# Editing a nanobody against a polyketide cyclase

The target was a polyketide cyclase from Pseudomonadota, possibly a single domain of it: MSVVIGASFDKVYGFLADPANLPLWASGLSRSHLESAGPGDDNTSHWWLEAPVGRVLVRYSRSNPFGVVDHWVVLPDGNEVYVPMRVCSLSGQGCSVVLSLIRQPWMSEEDYERDARWVREDLQRLQQLMAQGT

The starting nanobody, numbered sequentially like the target, was: QVQLVESGGGLVQAGDSLRLSCAASGLEINSAEMGWFRQAPGREREFVASISPLGNTEYGTDSVKGRFAISRDNAKNTMYLQMNSLKPEDTAVYYCAAEWRWYGVPPVDYWGQGTQVTVSS

The predicted pose of the binder on its target:
Amino acid sequence: MSVVIGASFDKVYGFLADPANLPLWASGLSRSHLESAGPGDDNTSHWWLEAPVGRVLVRYSRSNPFGVVDHWVVLPDGNEVYVPMRVCSLSGQGCSVVLSLIRQPWMSEEDYERDARWVREDLQRLQQLMAQGT
Amino acid sequence: QVQLVESGGGLVQAGDSLRLSCAASGLEINSAEMGWFRQAPGREREFVASISPLGNTEYGTDSVKGRFAISRDNAKNTMYLQMNSLKPEDTAVYYCAAEWRWYGVPPVDYWGQGTQVTVSS
């Protein structure tokens, strides 16, 4: 799933590569405050966020030259959800933000389509934020 | 520790207006799918209206869509249902609901305890 954003790669990647911005566009984690969850590891930084289901751990990909902004959300029950994301430069102007919605084995077609709708709404929010210049 | 508390129900006459409120705590109302449901005695709970985090609204039936309006005040963390041109068939217990979601996770639903709306002819 993807959205085209009429802003530079540097602007969009710089926004998404900062874990503190996750609550600004990802609905399920909106209005959460990030706290450091320790030093992390070579590949990821680790953060606590508060969600309605309780405290979640977010592991976030470190800065890289490939536009990767992958993150993993670890729920209070220990279930880990992988969110693969990448910022891709377009020829000419703008960039494409790609999010891969991974269908879990338990998901019906209706469950997948519901989640796909939520991904589209979050990507639209990201697009709106990038249009506001901040 | 999500809590949803409805208020504003009561007894009104057909044709009257009424505004329901849902005060939320433990969740930000613009970070979940928020909604109103209703249940009349002996009937199944039915969907009335919802508002997404982006502010997109949906309504359950054409009759409701023309008469009811869902809204929210993020500063007060409160959702509203404006009900106009009330009819006896609108008599029901009205429930505030919230759906927390994340990609690849079963949704988690939260419910208020309900507020009674009675419309006399």
């Amino acid at each position: 799933m993807s959205v085209v954003i009429g802003a530079s790669f540097d602007k969009v990647y710089g926004f998404l590569a900062d874990p503190a911005n996750l609550p600004l566009w990802a609905s399920g984690l909106s209005r959460s405050h990030l706290e450091s969850a320790g030093p992390g590891d070579d590949n990821t930084s680790h953060w606590w966020l508060e969600a309605p289901v309780g405290r979640v751990l977010v592991r976030y990909s470190r800065s890289n030259p490939f536009g990767v902004v992958d993150h993993w959300v670890v729920l209070p029950d220990g279930n880990e959800v992988y969110v693969p994301m990448r910022v891709c430069s377009l020829s000419g102007q703008g960039c494409s933000v790609v999010l891969s919605l991974i269908r879990q084995p338990w998901m019906s077609e209706e469950d997948y389509e519901r989640d796909a709708r939520w991904v589209r709404e979050d990507l639209q929010r990201l697009q709106q934020l990038m249009a506001q210049g901040t | 520790q999500v809590q949803l508390v409805e208020s504003g129900g009561g007894l009104v006459q057909a044709g009257d207006s009424l505004r329901l409120s849902c005060a939320a705590s433990g969740l930000e109302i613009n970070s979940a799918e928020m909604g109103w449901f209703r249940q009349a005695p002996g009937r199944e709970r039915e969907f009335v209206a919802s508002i997404s985090p982006l502010g997109n609204t949906e309504y359950g039936t054409d009759s409701v869509k023309g008469r009811f309006a869902i809204s929210r005040d993020n500063a007060k963390n409160t959702m509203y249902l404006q009900m106009n041109s009330l009819k006896p068939e609108d008599t029901a217990v009205y429930y505030c609901a919230a759906e927390w979601r994340w990609y690849g996770v079963p949704p988690v639903d939260y419910w208020g305890q309900g507020t009674q709306v009675t419309v006399s002819s």

All structures and outcomes here were computed rather than measured, with each effect judged by comparing how a structure prediction model rated the interfaces.

## 1. G26N

The G26N edit, in the binder's CDR1, left predicted binding unchanged. Glycine had only grazed the target's P52, and asparagine did the same, its amide finding no hydrogen-bonding partner on the target. The starting design was kept.

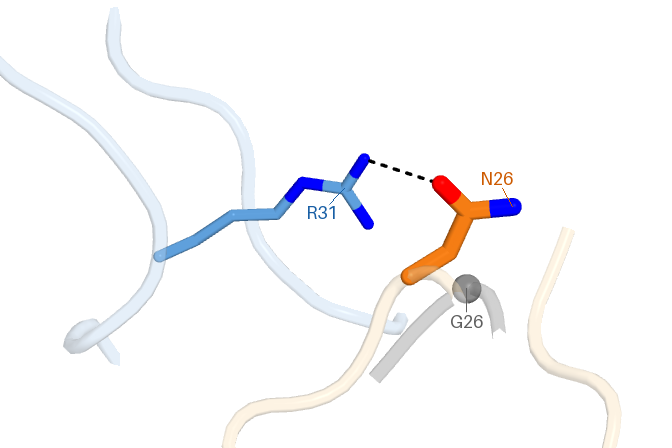
G26N near the target's R31, with the old side chain in gray, the new one in orange and target residues in blue. Here and below, any dashes link polar atoms that lie close in one sampled model; a bond that most other predictions lack is treated as absent in the text.

## 2. L54A

With L54A in CDR2, predicted binding was also unchanged. Leucine had rested against the target's E121, Q124 and R125, whereas alanine only brushed E121. Those contacts apparently contributed little, perhaps because such polar neighbors offer a leucine little hydrophobic surface. The edit was not kept.

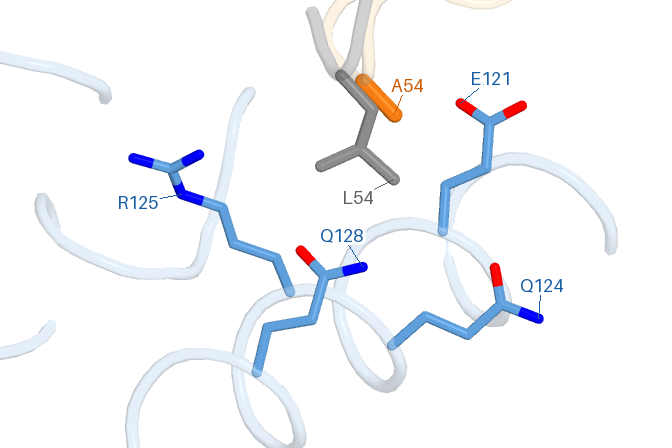
L54A with the target's E121, Q124, R125 and Q128.

## 3. R101M

R101M, in CDR3, made no appreciable difference to predicted binding. Arginine had lain against the target's W118 and formed a salt bridge with its E121. Methionine gave up the salt bridge but stayed on W118 and also touched the target's R114, while the binder's P53 gained contact with W118. The extra packing may have offset the lost charge pair. Arginine stayed.

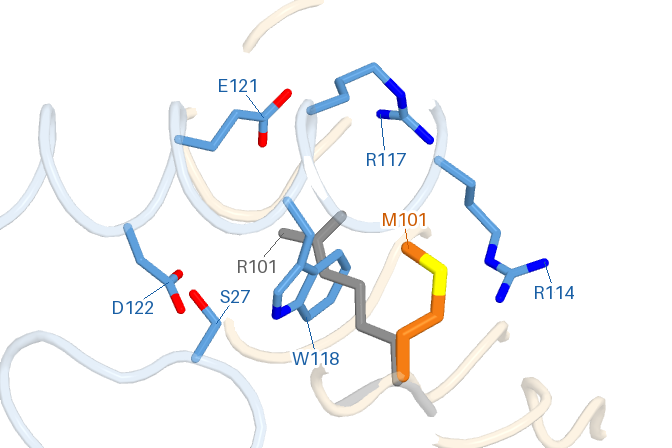
R101M with the target's S27, R114, R117, W118, E121 and D122.

## 4. V105I

Predicted binding held steady after V105I in CDR3. Valine and isoleucine both sat against the target's L75, so the added carbon preserved a hydrophobic pairing without reaching a new partner. Small contact changes elsewhere brought no net benefit, and valine was retained.

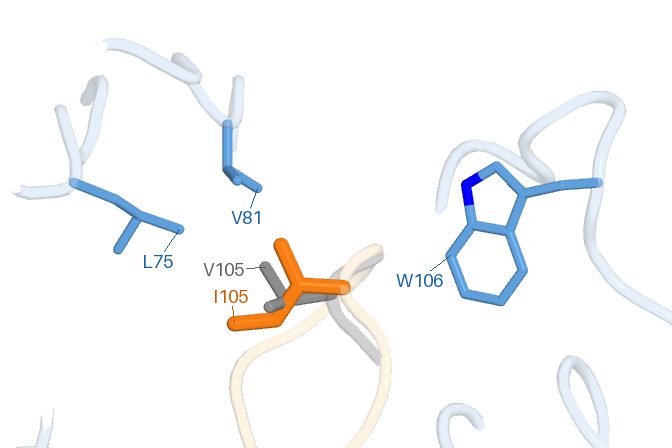
V105I with the target's L75, V81 and W106.

## 5. E28P

E28P, in CDR1, improved predicted binding. Proline leaned on the target's R31 just as glutamate had, and the gains appeared at other binder residues. The backbones of N30 and framework residue N74 formed hydrogen bonds to the target's S30 and R31, respectively, and the binder's S31 settled against the target's G28.

Proline restricts backbone rotation, so it may have held CDR1 in a shape suited to this target loop. The mutant became the best design so far.

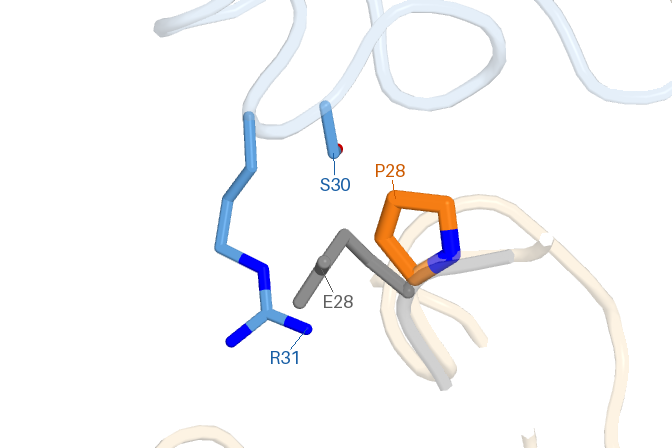
E28P with the target's S30 and R31.

## 6. P28S

Changing that proline to serine, P28S, reduced predicted binding. Serine still touched the target's R31, but the binder's N77 lost a hydrogen bond to that arginine. Since glutamate, proline and serine all contacted R31, proline's advantage probably lay in how it shaped the loop. It was kept.

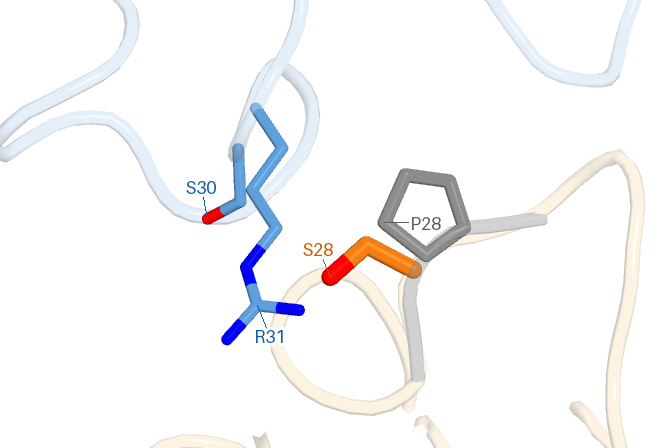
P28S with the target's S30 and R31.

## 7. P28L and Y103I

Combining P28L in CDR1 with Y103I in CDR3 greatly reduced predicted binding. Leucine added the target's S30 to the existing R31 contact, but CDR1 rearranged, and the binder's N30 lost its backbone hydrogen bond to that serine.

Tyrosine 103 had packed against the target's V83, W118 and V119 and hydrogen-bonded to its D122. Isoleucine kept V83 and reached the target's L101, but lost the rest, having neither a broad ring nor a hydroxyl. Either edit could have been costly, and their shares could not be separated. Both were discarded.

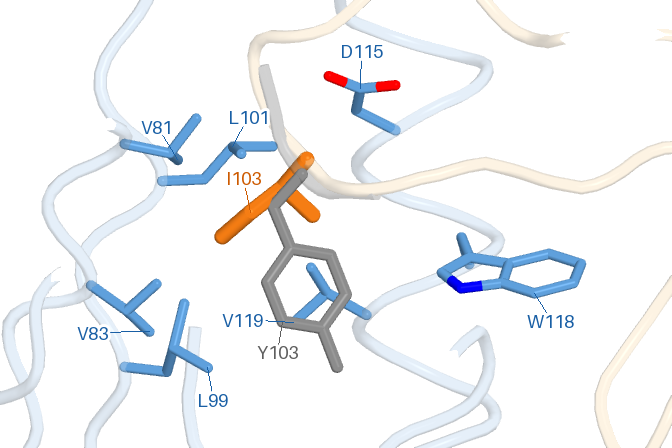
Y103I with the target's V81, V83, L99, L101, D115, W118 and V119.

## 8. N30T and L54W

Together, N30T in CDR1 and L54W in CDR2 improved predicted binding. Asparagine had bonded to the target's S30 through its backbone, and threonine did so through its side chain. Leucine had touched the target's E121 and R125. Tryptophan instead spread across the target's S27, W118 and E121, with hydrogen bonds to S27 and D122. The binder's R101 also gained a salt bridge with the target's D115, though a couple of contacts elsewhere lapsed.

Tryptophan offers both a wide ring and a hydrogen-bond donor, which plausibly suited this mixed aromatic and polar patch, but neither edit was tested alone. Both were carried forward in the best design so far.

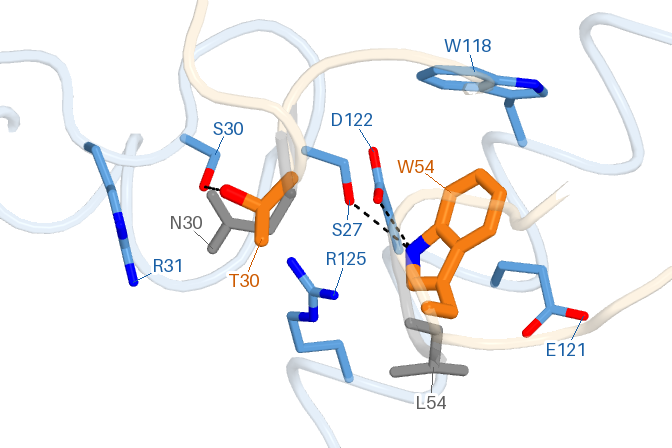
L54W and N30T with the target's S27, S30, R31, W118, E121, D122 and R125.

## 9. G26M

G26M left predicted binding where it was. Despite its long, flexible side chain, methionine merely skimmed the target's P52, as glycine had. This CDR1 position seemed to lie at the rim of the interface, and glycine remained.

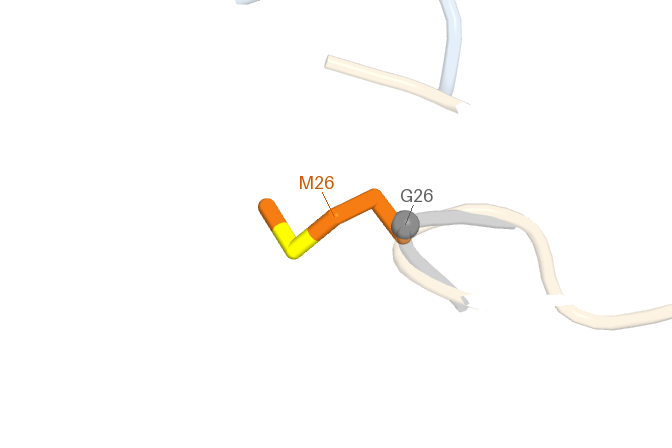
G26M, with no target residue close enough to be drawn.

## 10. T30L

Predicted binding was unchanged by T30L. Leucine could not reproduce threonine's side-chain hydrogen bond to the target's S30, but its backbone bonded to the same residue. That substitute link may explain why the hydroxyl was dispensable. Threonine was kept.

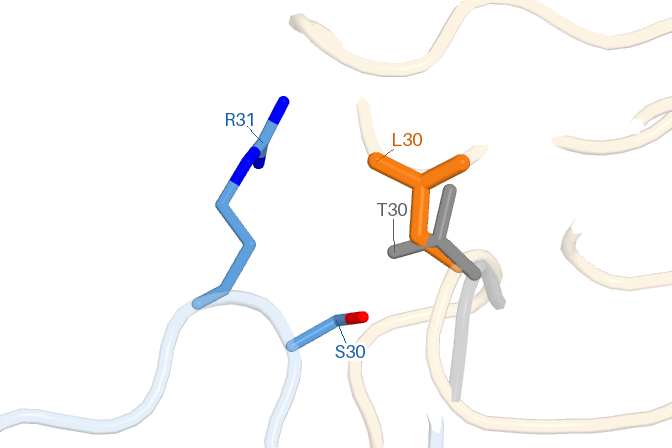
T30L with the target's S30 and R31.

## 11. S31H

A large reduction in predicted binding followed S31H in CDR1. Serine had fitted against the target's G28. Histidine instead touched the target's S27, L29 and S30 and hydrogen-bonded to S27 and S30, while the binder's W54 lost its own bond to S27.

More contacts at one residue did not make a better modelled interface. A glycine lets a partner approach closely, and the bulky ring probably disturbed that close fit. Serine stayed.

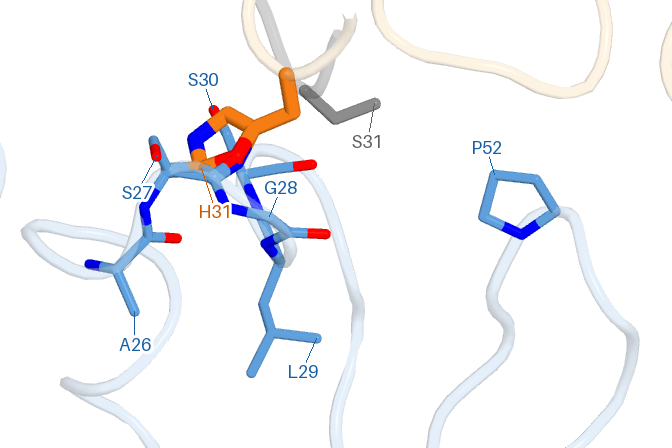
S31H with the target's A26, S27, G28, L29, S30 and P52.

## 12. E33K

The charge reversal E33K, in CDR1, reduced predicted binding. Glutamate had only brushed the target's W118, and lysine made no lasting contact with the target. The binder's W54 again lost its hydrogen bond to the target's S27. The direct contacts explained little, though a positive charge may have been unwelcome near the target's R117. The edit was dropped.

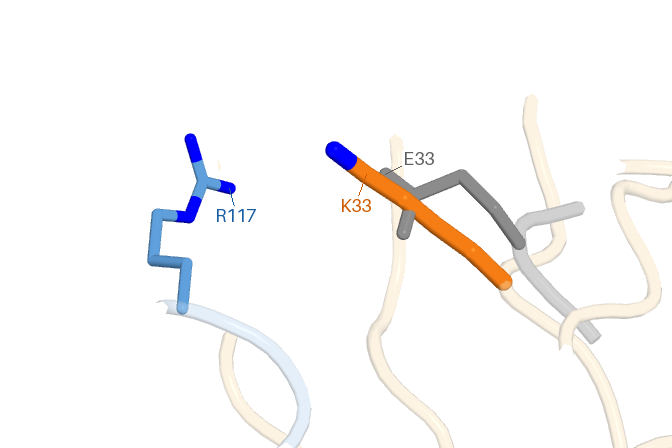
E33K with the target's R117.

## 13. G26Y

G26Y produced no real change in predicted binding. Even an aromatic ring made only the same glancing contact with the target's P52 as glycine, suggesting that added bulk here had little to pack against. Glycine was retained.

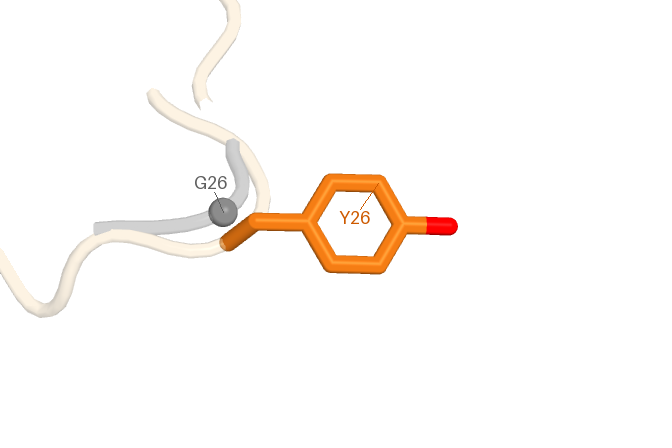
G26Y, with no target residue near enough to show.

## 14. T30S

After T30S, predicted binding was unchanged. Serine preserved the hydroxyl and its hydrogen bond to the target's S30, so threonine's methyl group appeared to add little. The best design so far kept threonine.

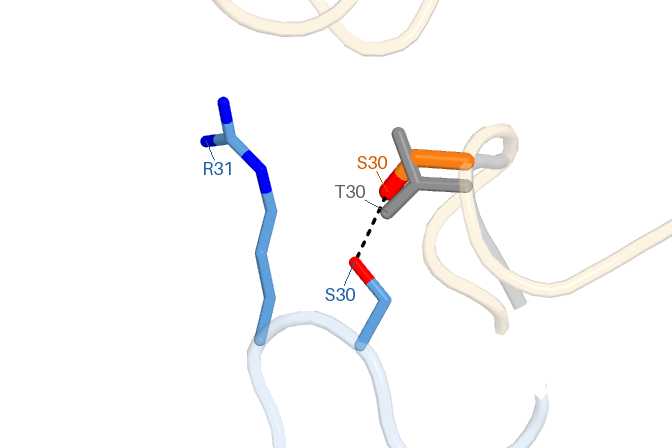
T30S with the target's S30 and R31.

## 15. W102Y

W102Y, in CDR3, improved predicted binding. Tryptophan had nestled among the target's A26, G28, L29, V73, V81 and V83. Tyrosine gave up V81 and V83 and kept the others, while packing against the target's H71 and forming a hydrogen bond with it.

The smaller ring still covered much of this largely nonpolar pocket, and its hydroxyl suited the histidine there. That polar match probably outweighed the lost valine contacts. This mutant became the best design so far.

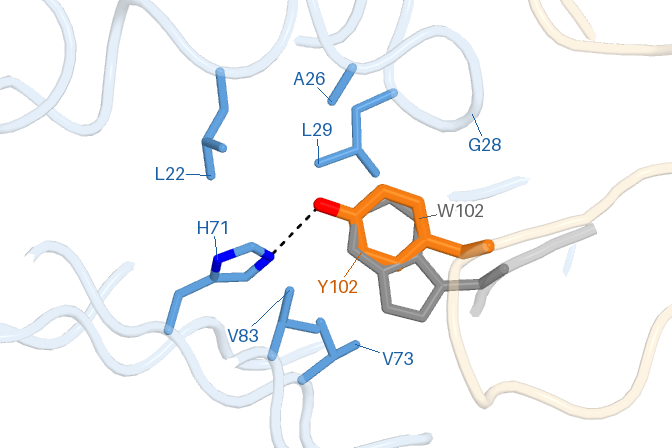
W102Y with the target's L22, A26, G28, L29, H71, V73 and V83.

## 16. G26I

With G26I, predicted binding stayed level. Isoleucine lost even glycine's faint contact with the target's P52, at no evident cost. Like asparagine, methionine and tyrosine before it, it found nothing useful to engage, and it was not kept.

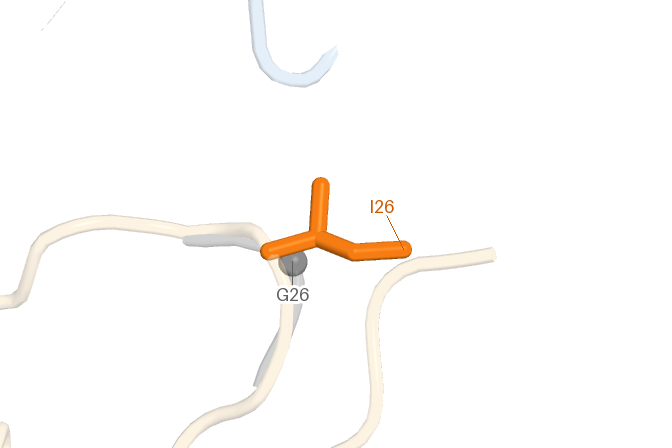
G26I, with no target residue within drawing distance.

## 17. P53V and Y103E

Pairing P53V in CDR2 with Y103E in CDR3 sharply reduced predicted binding. Proline had touched the target's S27 and W118 and made a backbone hydrogen bond to its R125, whereas valine kept only S27.

Tyrosine had packed against the target's V83, L99, W118, V119 and D122, hydrogen-bonding to the last. Glutamate touched only L101 and V119 and brought a negative charge close to D122. Contacts also shifted around CDR1. Repulsion within a mostly hydrophobic pocket was a plausible cause, but the lost proline could also have contributed. Neither edit was kept.

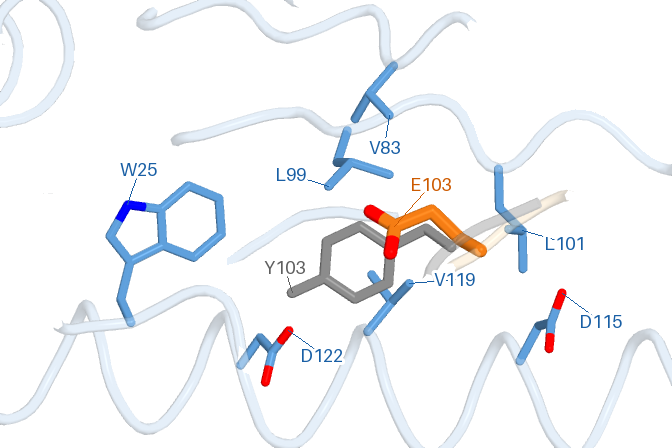
Y103E with the target's W25, V83, L99, L101, D115, V119 and D122.

## The final design

The best design overall was mutant 15, which carried E28P, N30T, L54W and W102Y. Its predicted binding was greatly improved over the start, and its interface was modelled with confidence.

Its sequence was: QVQLVESGGGLVQAGDSLRLSCAASGLPITSAEMGWFRQAPGREREFVASISPWGNTEYGTDSVKGRFAISRDNAKNTMYLQMNSLKPEDTAVYYCAAEWRYYGVPPVDYWGQGTQVTVSS

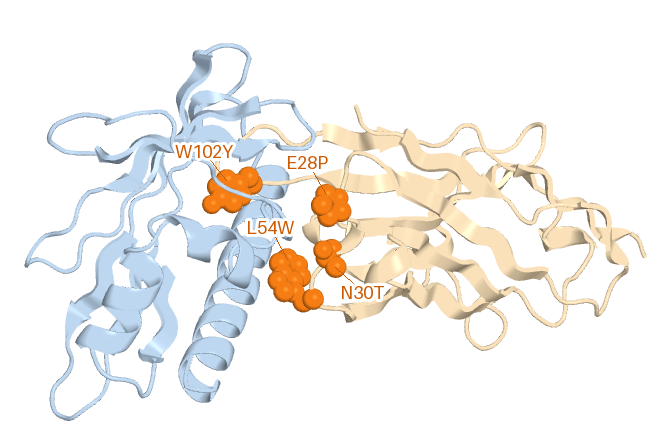
The final complex, with the target in pale blue, the binder in pale orange and the side chains that differ from the start as orange spheres.

## What this target wants from a binder

The predictions favored an interface centered on aromatic residues in CDR3. At binder position 102, tyrosine was preferred to tryptophan, pairing a ring against the target's L29 and V73 with a hydroxyl for H71. The binder's Y103 similarly combined hydrophobic packing with a hydrogen bond to the target's D122. Both mutants that replaced it fared far worse, although each carried a second edit. The binder's W100 and Y110 lay against the target loop around P52, and G104 to P107 added further contacts, but of these only V105 was varied.

In CDR1, the predictions favored proline at 28, beside the target's R31, and a small serine at 31, against the target's G28. They preferred glutamate to lysine at 33, and in the final model that glutamate formed a salt bridge with the target's R117. In CDR2, the favored design had P53 and W54 against the target's S27 and W118, though tryptophan's benefit was seen only alongside N30T.

Other binder positions were forgiving. Position 26 accepted every residue tried, 30 took threonine, serine or leucine, 101 took arginine or methionine, and 105 took valine or isoleucine. The predictions argued against bulk at 31, positive charge at 33 and giving up the proline at 28. Less certainly, they argued against replacing Y103, particularly with an acid that would face the target's D122.